The target is Protein S100 from Passeriformes.

Target sequence: MPTETERCIESLLAVFQRYAGREGSSVTLSKREFRAFMDTELAAFTKNQKDPGVVDRMMKKLDMNSDGQLDFQEFLNLIGGIAVACHDSLILKSPNP

Starting binder sequence: SLSEKELGGYLRRMLRIIRSALQVPEIANAIFFLAFADEEEEGEKKRKKKRKAKEMIADFLMKNHPDAEEVFGKLFQ

Here is the predicted structure of the unmutated complex.
């Protein structure tokens, strides 16, 4: 049976592969595939946005090698960025006892 | 230093907390603002927005996920 760590990694990879396999390369996300991911998995955020360029700017920031595609590492940086934002917020509220 | 079993558990809990936060539009907006804010537009107004966003996120996490400080703390140490 897979460990909990393996389950987490498999889940993240499965989400990435679900969108990356739709067109072009199955190991990177195109702009269209990233937008589909945002519209589906992060709909609460995406649906509330009035600026149509927000997703494009997110992709541009995540796309570290500027090849117009997101590989799995760059996709994980999205998750890491969200996690860091949460952690930084918690530190602000409880810096020291 | 977490064992592999401990790491997997905290990682799964963190991802569930993040998923919960991202279902609330105002909290998701605050998170993405902090994660993807354009740092080249630094200024007093931007600093205030960041502080407000952090307060909003922290209030949500502490109220809805009382284990959040432990979970994030373990993974980020």
């Amino acid at each position: 049976m897979p460990t909990e760590t393996e389950r987490c990694i498999e889940s993240l990879l499965a989400v990435f592969q679900r969108y990356a396999g739709r067109e072009g390369s199955s190991v990177t996300l195109s702009k269209r595939e990233f937008r589909a991911f945002m519209d589906t998995e992060l709909a609460a955020f995406t649906k509330n946005q009035k600026d149509p360029g927000v997703v494009d700017r997110m992709m541009k920031k995540l796309d570290m090698n500027s090849d117009g595609q997101l590989d799995f590492q760059e996709f994980l940086n999205l998750i890491g960025g969200i996690a860091v934002a949460c952690h930084d917020s918690l530190i602000l509220k409880s810096p020291n006892p | 230093s977490l064992s592999e079993k401990e790491l997997g558990g905290y990682l799964r809990r963190m991802l569930r907390i993040i998923r919960s936060a991202l279902q609330v539009p105002e909290i998701a907006n605050a998170i993405f603002f902090l994660a993807f804010a354009d740092e080249e537009e630094e200024g007093e107004k931007k600093r205030k927005k960041k502080r407000k966003a952090k307060e909003m996120i922290a209030d949500f996490l502490m109220k809805n996920h009382p284990d959040a400080e432990e979970v994030f703390g373990k993974l980020f140490q």

The structures and effects described here come from a structural model, so they are plausible predictions that no experiment has verified.

## Candidate 1: positions 25 and 72

Tyrosine in place of the binder's Pro25, with tryptophan in place of Phe72, is computed to be strongly unfavorable. In the parent sequence, for now the starting binder, Pro25 meets the target's Asn48, and Phe72 lies against its Ala83, Cys86, His87 and Leu90. The candidate has no reliable pose; either larger side chain may crowd its site.

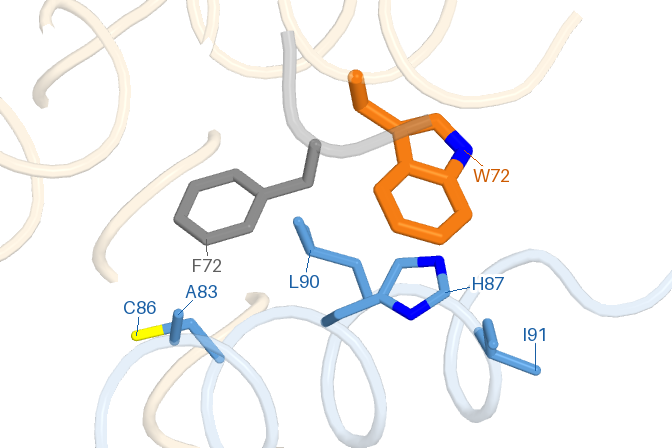
Tryptophan (orange) in place of Phe72 (gray), overlaid on the parent's pose, with target residues including Cys86, His87 and Leu90 in blue. Dashes in these pictures mark polar contacts in a single prediction; only those that persist from model to model count as bonds in the text.

## Candidate 2: positions 22 and 69

Methionine in place of Leu22 and aspartate in place of Glu69 are together computed to be favorable. Met22 keeps the target's Leu42 and also reaches Ile82, plausibly because it is longer and more flexible. The shorter Asp69 gives up a hydrogen bond to the target's Ser94, apparently an affordable loss. This becomes the parent sequence.

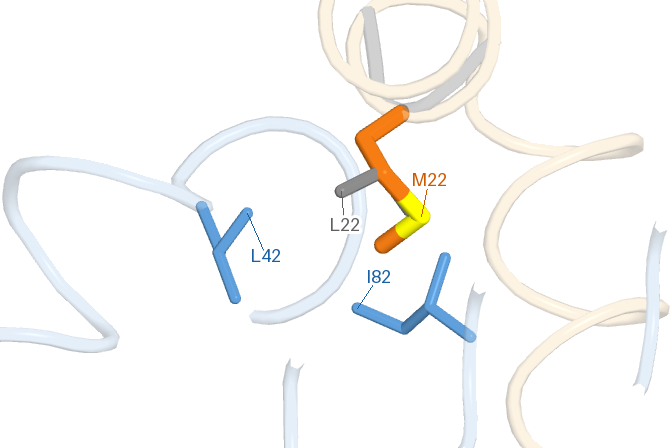
Methionine in place of Leu22, beside the target's Leu42 and Ile82.

## Candidate 3: positions 18, 23 and 29

With methionine in place of Ile18, valine in place of Gln23 and methionine in place of Asn29, the change is computed to be favorable. Met18 adds the target's Ile79 to Ile82 and Ala83, extending a hydrophobic contact. Met29 trades a hydrogen bond with the target's Gln49 for packing against Asn48, while position 23 still only grazes Ala44. The contributions cannot be separated, and all three mutations carry forward.

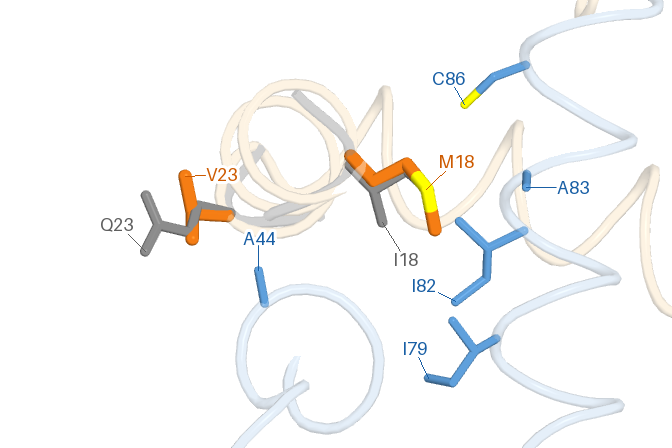
Methionine in place of Ile18 and valine in place of Gln23, with the target's Ala44, Ile79, Ile82 and Ala83.

## Candidate 4: positions 62 and 68

Alanine in place of Met62, paired with leucine in place of Ala68, is computed to be very unfavorable. Ala62 nearly loses the target's Lys93, and Leu68, though larger, retreats from Leu90. New contacts appear along the binder's first helix, but Met18, Leu61 and Phe72 each lose a partner, suggesting that the binder sits less snugly. The parent sequence stands.

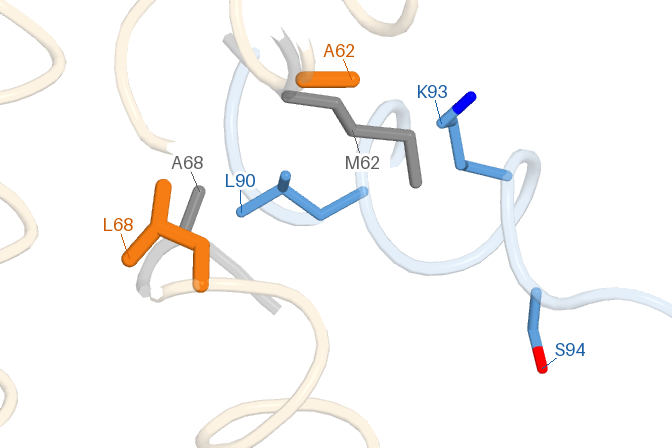
Alanine in place of Met62 and leucine in place of Ala68, near the target's Leu90 and Lys93.

## Candidate 5: positions 11, 38 and 59

Valine in place of Leu11, tyrosine in place of Asp38 and methionine in place of Asp59 are computed to be strongly unfavorable. Val11 retains the target's Cys8, and the loop residue Tyr38 finds its Arg57. Met59, however, cannot form the aspartate's salt bridge to the target's Lys93, and the pose shifts. Removing two acids near basic target residues may be the cost.

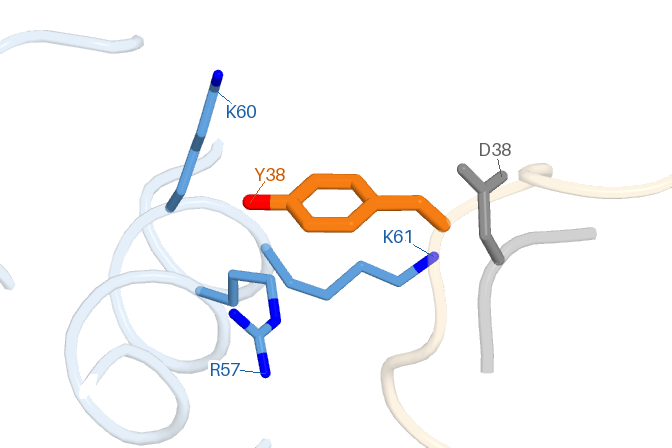
Tyrosine in place of Asp38, with the target's Arg57, Lys60 and Lys61.

## Candidate 6: positions 4, 31 and 34

Here lysine in place of Glu4, leucine in place of Ile31 and asparagine in place of Leu34 are computed to be highly unfavorable. In the parent, Glu4 brushes the target's Thr5, Ile31 rests on Ile82 and Cys86, and Leu34 covers Ala85. No dependable pose remains, perhaps because one hydrophobic contact is reshaped and another turns polar.

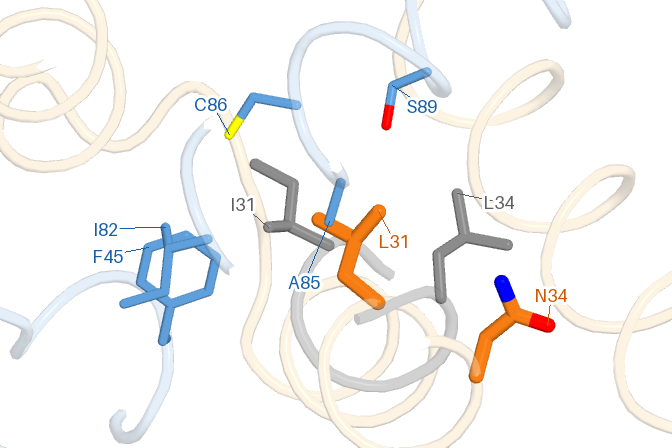
Leucine in place of Ile31 and asparagine in place of Leu34, near the target's Ile82, Ala85 and Cys86.

## Candidate 7: positions 37 and 58

Putting tryptophan in place of Ala37 and threonine in place of Ala58 is computed to be strongly unfavorable. Ala37 lies in a loop whose backbone hydrogen-bonds to the target's Lys61, and Ala58 sits against its Ser89 and Lys93. The model cannot place this candidate with confidence. Either site may lack room, and threonine also suits a helix less well.

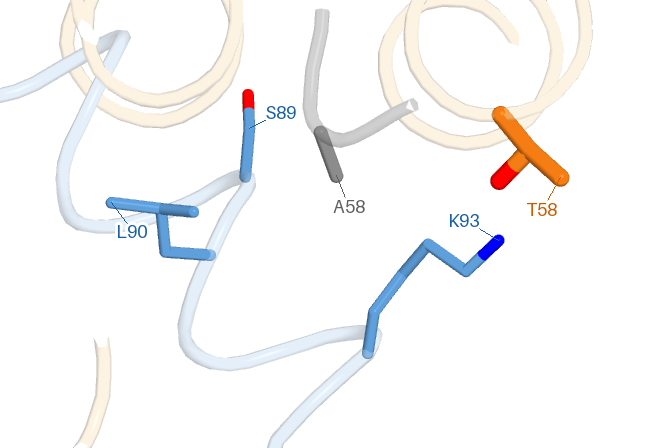
Threonine in place of Ala58, overlaid on the parent's pose, with the target's Ser89, Leu90 and Lys93.

## Candidate 8: positions 15, 58 and 59

The combination of serine in place of Leu15, tryptophan in place of Ala58 and glutamate in place of Asp59 is computed to be very unfavorable. The pose is again uncertain. Serine removes the hydrophobic side chain covering the target's Cys8, and tryptophan brings bulk where alanine fits against its Ser89. Glutamate keeps the charge facing the target's Lys93, making it the weaker suspect.

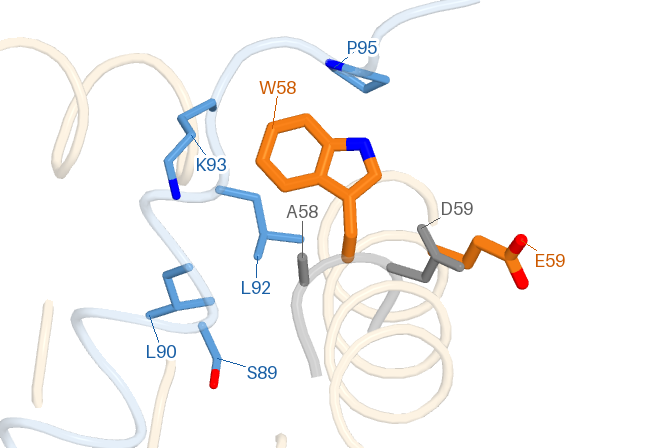
Tryptophan in place of Ala58 and glutamate in place of Asp59, near the target's Ser89 and Lys93.

## Candidate 9: positions 55 and 62

Leucine in place of Glu55, with phenylalanine in place of Met62, is computed to be neutral. Leu55 settles against the target's Leu92 and Lys93, and Phe62 adds Leu90 and Pro95 to its Lys93 contact. The contacts do not explain why this extra packing earns nothing, and neither mutation is kept.

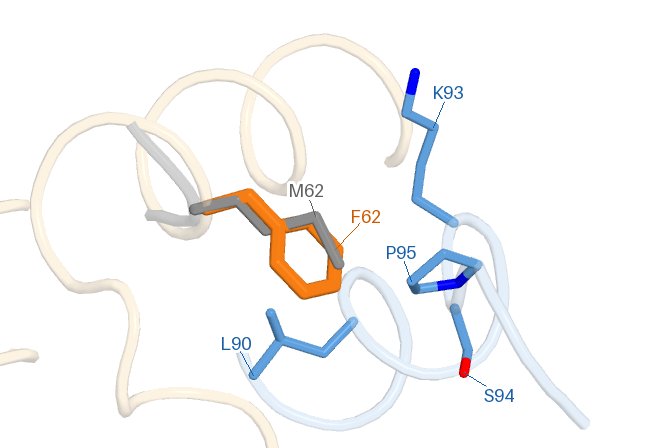
Phenylalanine in place of Met62, with the target's Leu90, Lys93 and Pro95.

## Candidate 10: positions 61 and 62

Arginine in place of Leu61 and leucine in place of Met62 are computed to be strongly unfavorable. Leu61 had covered the target's Cys86 and Leu90, with Met62 against its Lys93, and now no convincing pose emerges. Forcing a charge onto that nonpolar patch is the likelier cause.

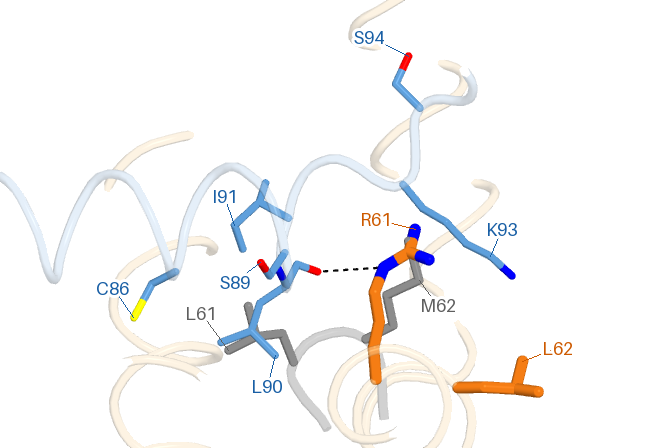
Arginine in place of Leu61 and leucine in place of Met62, near the target's Cys86, Leu90 and Lys93.

## Candidate 11: positions 23 and 32

Methionine in place of Val23, together with leucine in place of Phe32, is computed to be favorable. Met23 still just skims the target's Ala44. Leu32 keeps the target's Phe45, Met58 and Ile82 but releases Met38, Leu42 and Leu78, while the binder's Met29 gains Phe45. The smaller side chain may let this helix seat more comfortably, though neither mutation is tested alone. This is the new parent sequence.

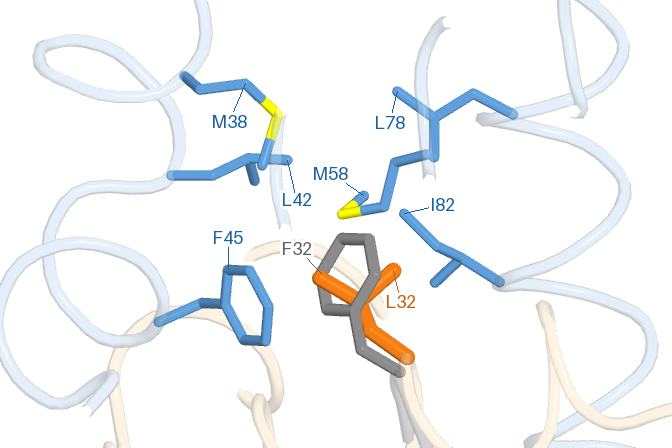
Leucine in place of Phe32, among target residues including Phe45, Met58 and Ile82.

## Candidate 12: positions 36 and 69

Leucine in place of Phe36 and methionine in place of Asp69 are computed to be highly unfavorable. The parent's Phe36 nestles among the target's Met58, Lys61, Leu62 and Leu78, whereas Asp69 hardly reaches its Leu90. With no reliable pose to inspect, an underfilled pocket at position 36 is a reasonable guess.

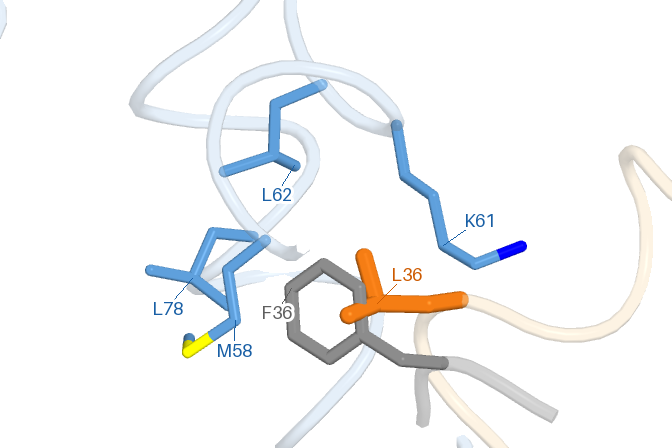
Leucine in place of Phe36, with the target's Met58, Lys61, Leu62 and Leu78.

## Candidate 13: positions 7 and 36

With methionine in place of Leu7 and tyrosine in place of Phe36, the result is computed to be strongly unfavorable. This candidate also lacks a trustworthy pose. Leu7 only grazes the target's Thr5, so suspicion falls on Tyr36, whose hydroxyl may find neither room nor a partner in that largely hydrophobic pocket.

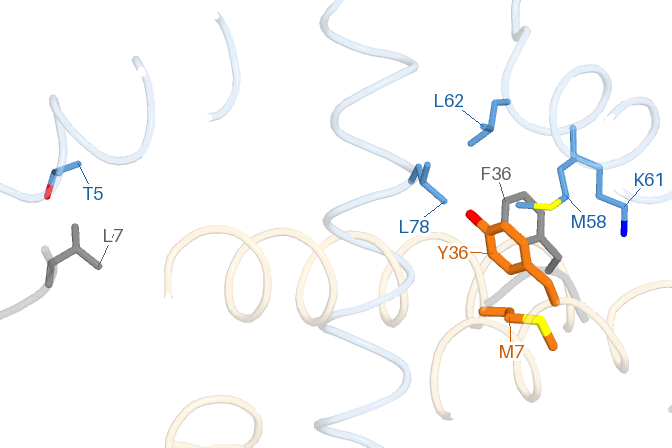
Tyrosine in place of Phe36 and methionine in place of Leu7, overlaid on the parent's pose, with the target's Thr5, Met58, Leu62 and Leu78.

## Candidate 14: positions 57 and 69

Valine in place of Ile57, with threonine in place of Asp69, is computed to make no real difference. Val57 still meets the target's Ser89, and Thr69 remains at the fringe of its Leu90. Both sites seem to tolerate modest changes, and the parent sequence is retained.

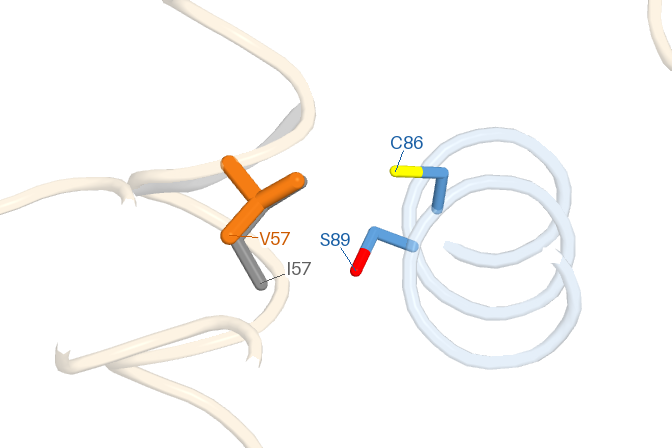
Valine in place of Ile57, beside the target's Cys86 and Ser89.

## Candidate 15: positions 36 and 72

Aspartate in place of Phe36 and tyrosine in place of Phe72 are computed to be very unfavorable. Asp36 keeps the target's Met58 and a backbone hydrogen bond to Lys61, but loses the packing against Lys61, Leu62 and Leu78. Tyr72 preserves the phenylalanine's contacts, so the small, charged residue at position 36 is the more probable cause.

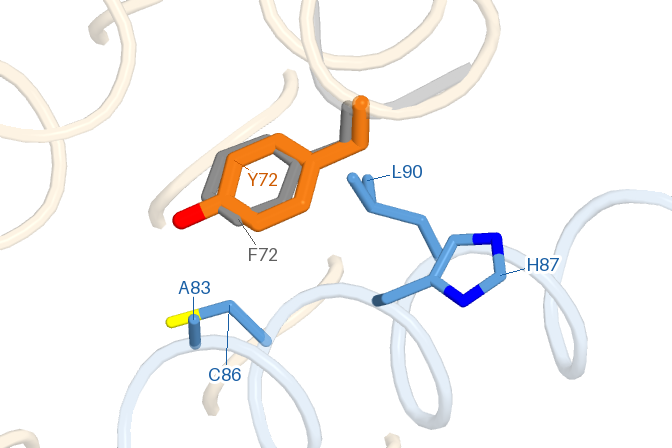
Tyrosine in place of Phe72, with the target's Ala83, Cys86, His87 and Leu90.

## Candidate 16: positions 25 and 54

Glutamine in place of Pro25, with arginine in place of Lys54, is computed to be strongly unfavorable. Pro25 had rested on the target's Ala44 and Asn48, and Lys54 on its Ser89 and Leu92, but the candidate's placement is uncertain. Proline's compact, rigid ring may help position the binder's second helix, although the arginine cannot be excluded.

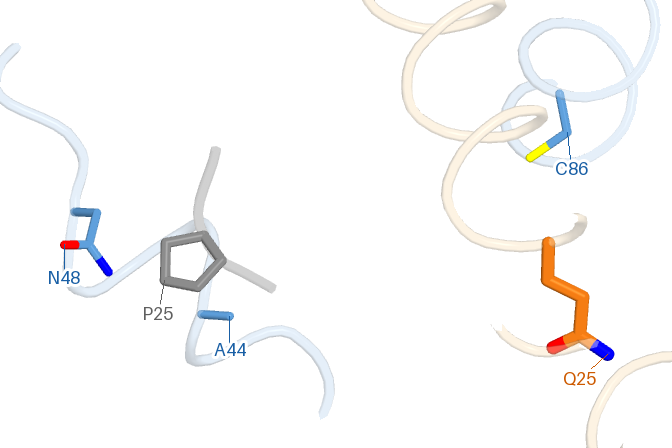
Glutamine in place of Pro25, overlaid on the parent's pose, near the target's Ala44 and Asn48.

## What the predictions favor

The best design is candidate 11, computed to be far more favorable than the start, with a confidently predicted interface. It carries Met18, Met22, Met23, Met29, Leu32 and Asp69.

Final binder sequence: SLSEKELGGYLRRMLRIMRSAMMVPEIAMAILFLAFADEEEEGEKKRKKKRKAKEMIADFLMKNHPDADEVFGKLFQ

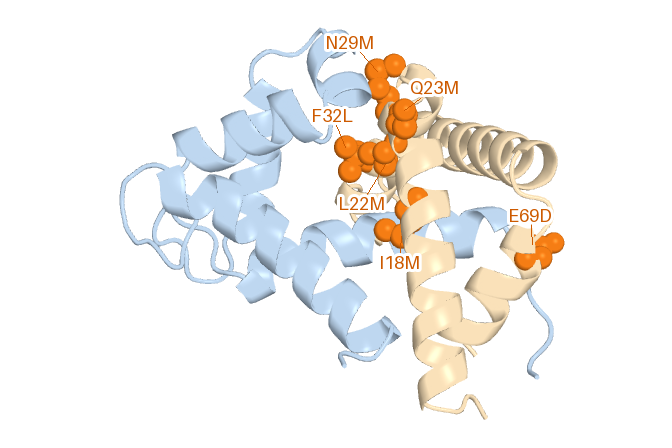
The final complex, with the target in pale blue, the binder in pale orange and the changed side chains as orange spheres.

The predictions favor a well-fitted hydrophobic face. Flexible methionines at binder positions 18, 22 and 29 reach the target's Ile79, Ile82, Leu42 and Phe45, with leucine sufficient at 32. Phenylalanine is preferred at 36, in the pocket formed by the target's Met58, Leu62 and Leu78. The binder's Ile31, Leu61 and Phe72 cover the target helix from Ile82 to Leu90, while its Leu11 and Leu15 cover Cys8. Compact residues appear best at binder positions 25 and 58, and acids at 38 and 59, near the target's lysines, are probably worth keeping.

Because the mutations come in groups, each assignment is an inference. The pattern argues against charged or polar groups on the hydrophobic face, bulk at close contacts and any of the tested replacements for Phe36. Extra packing at the rim is not, by itself, predicted to improve binding.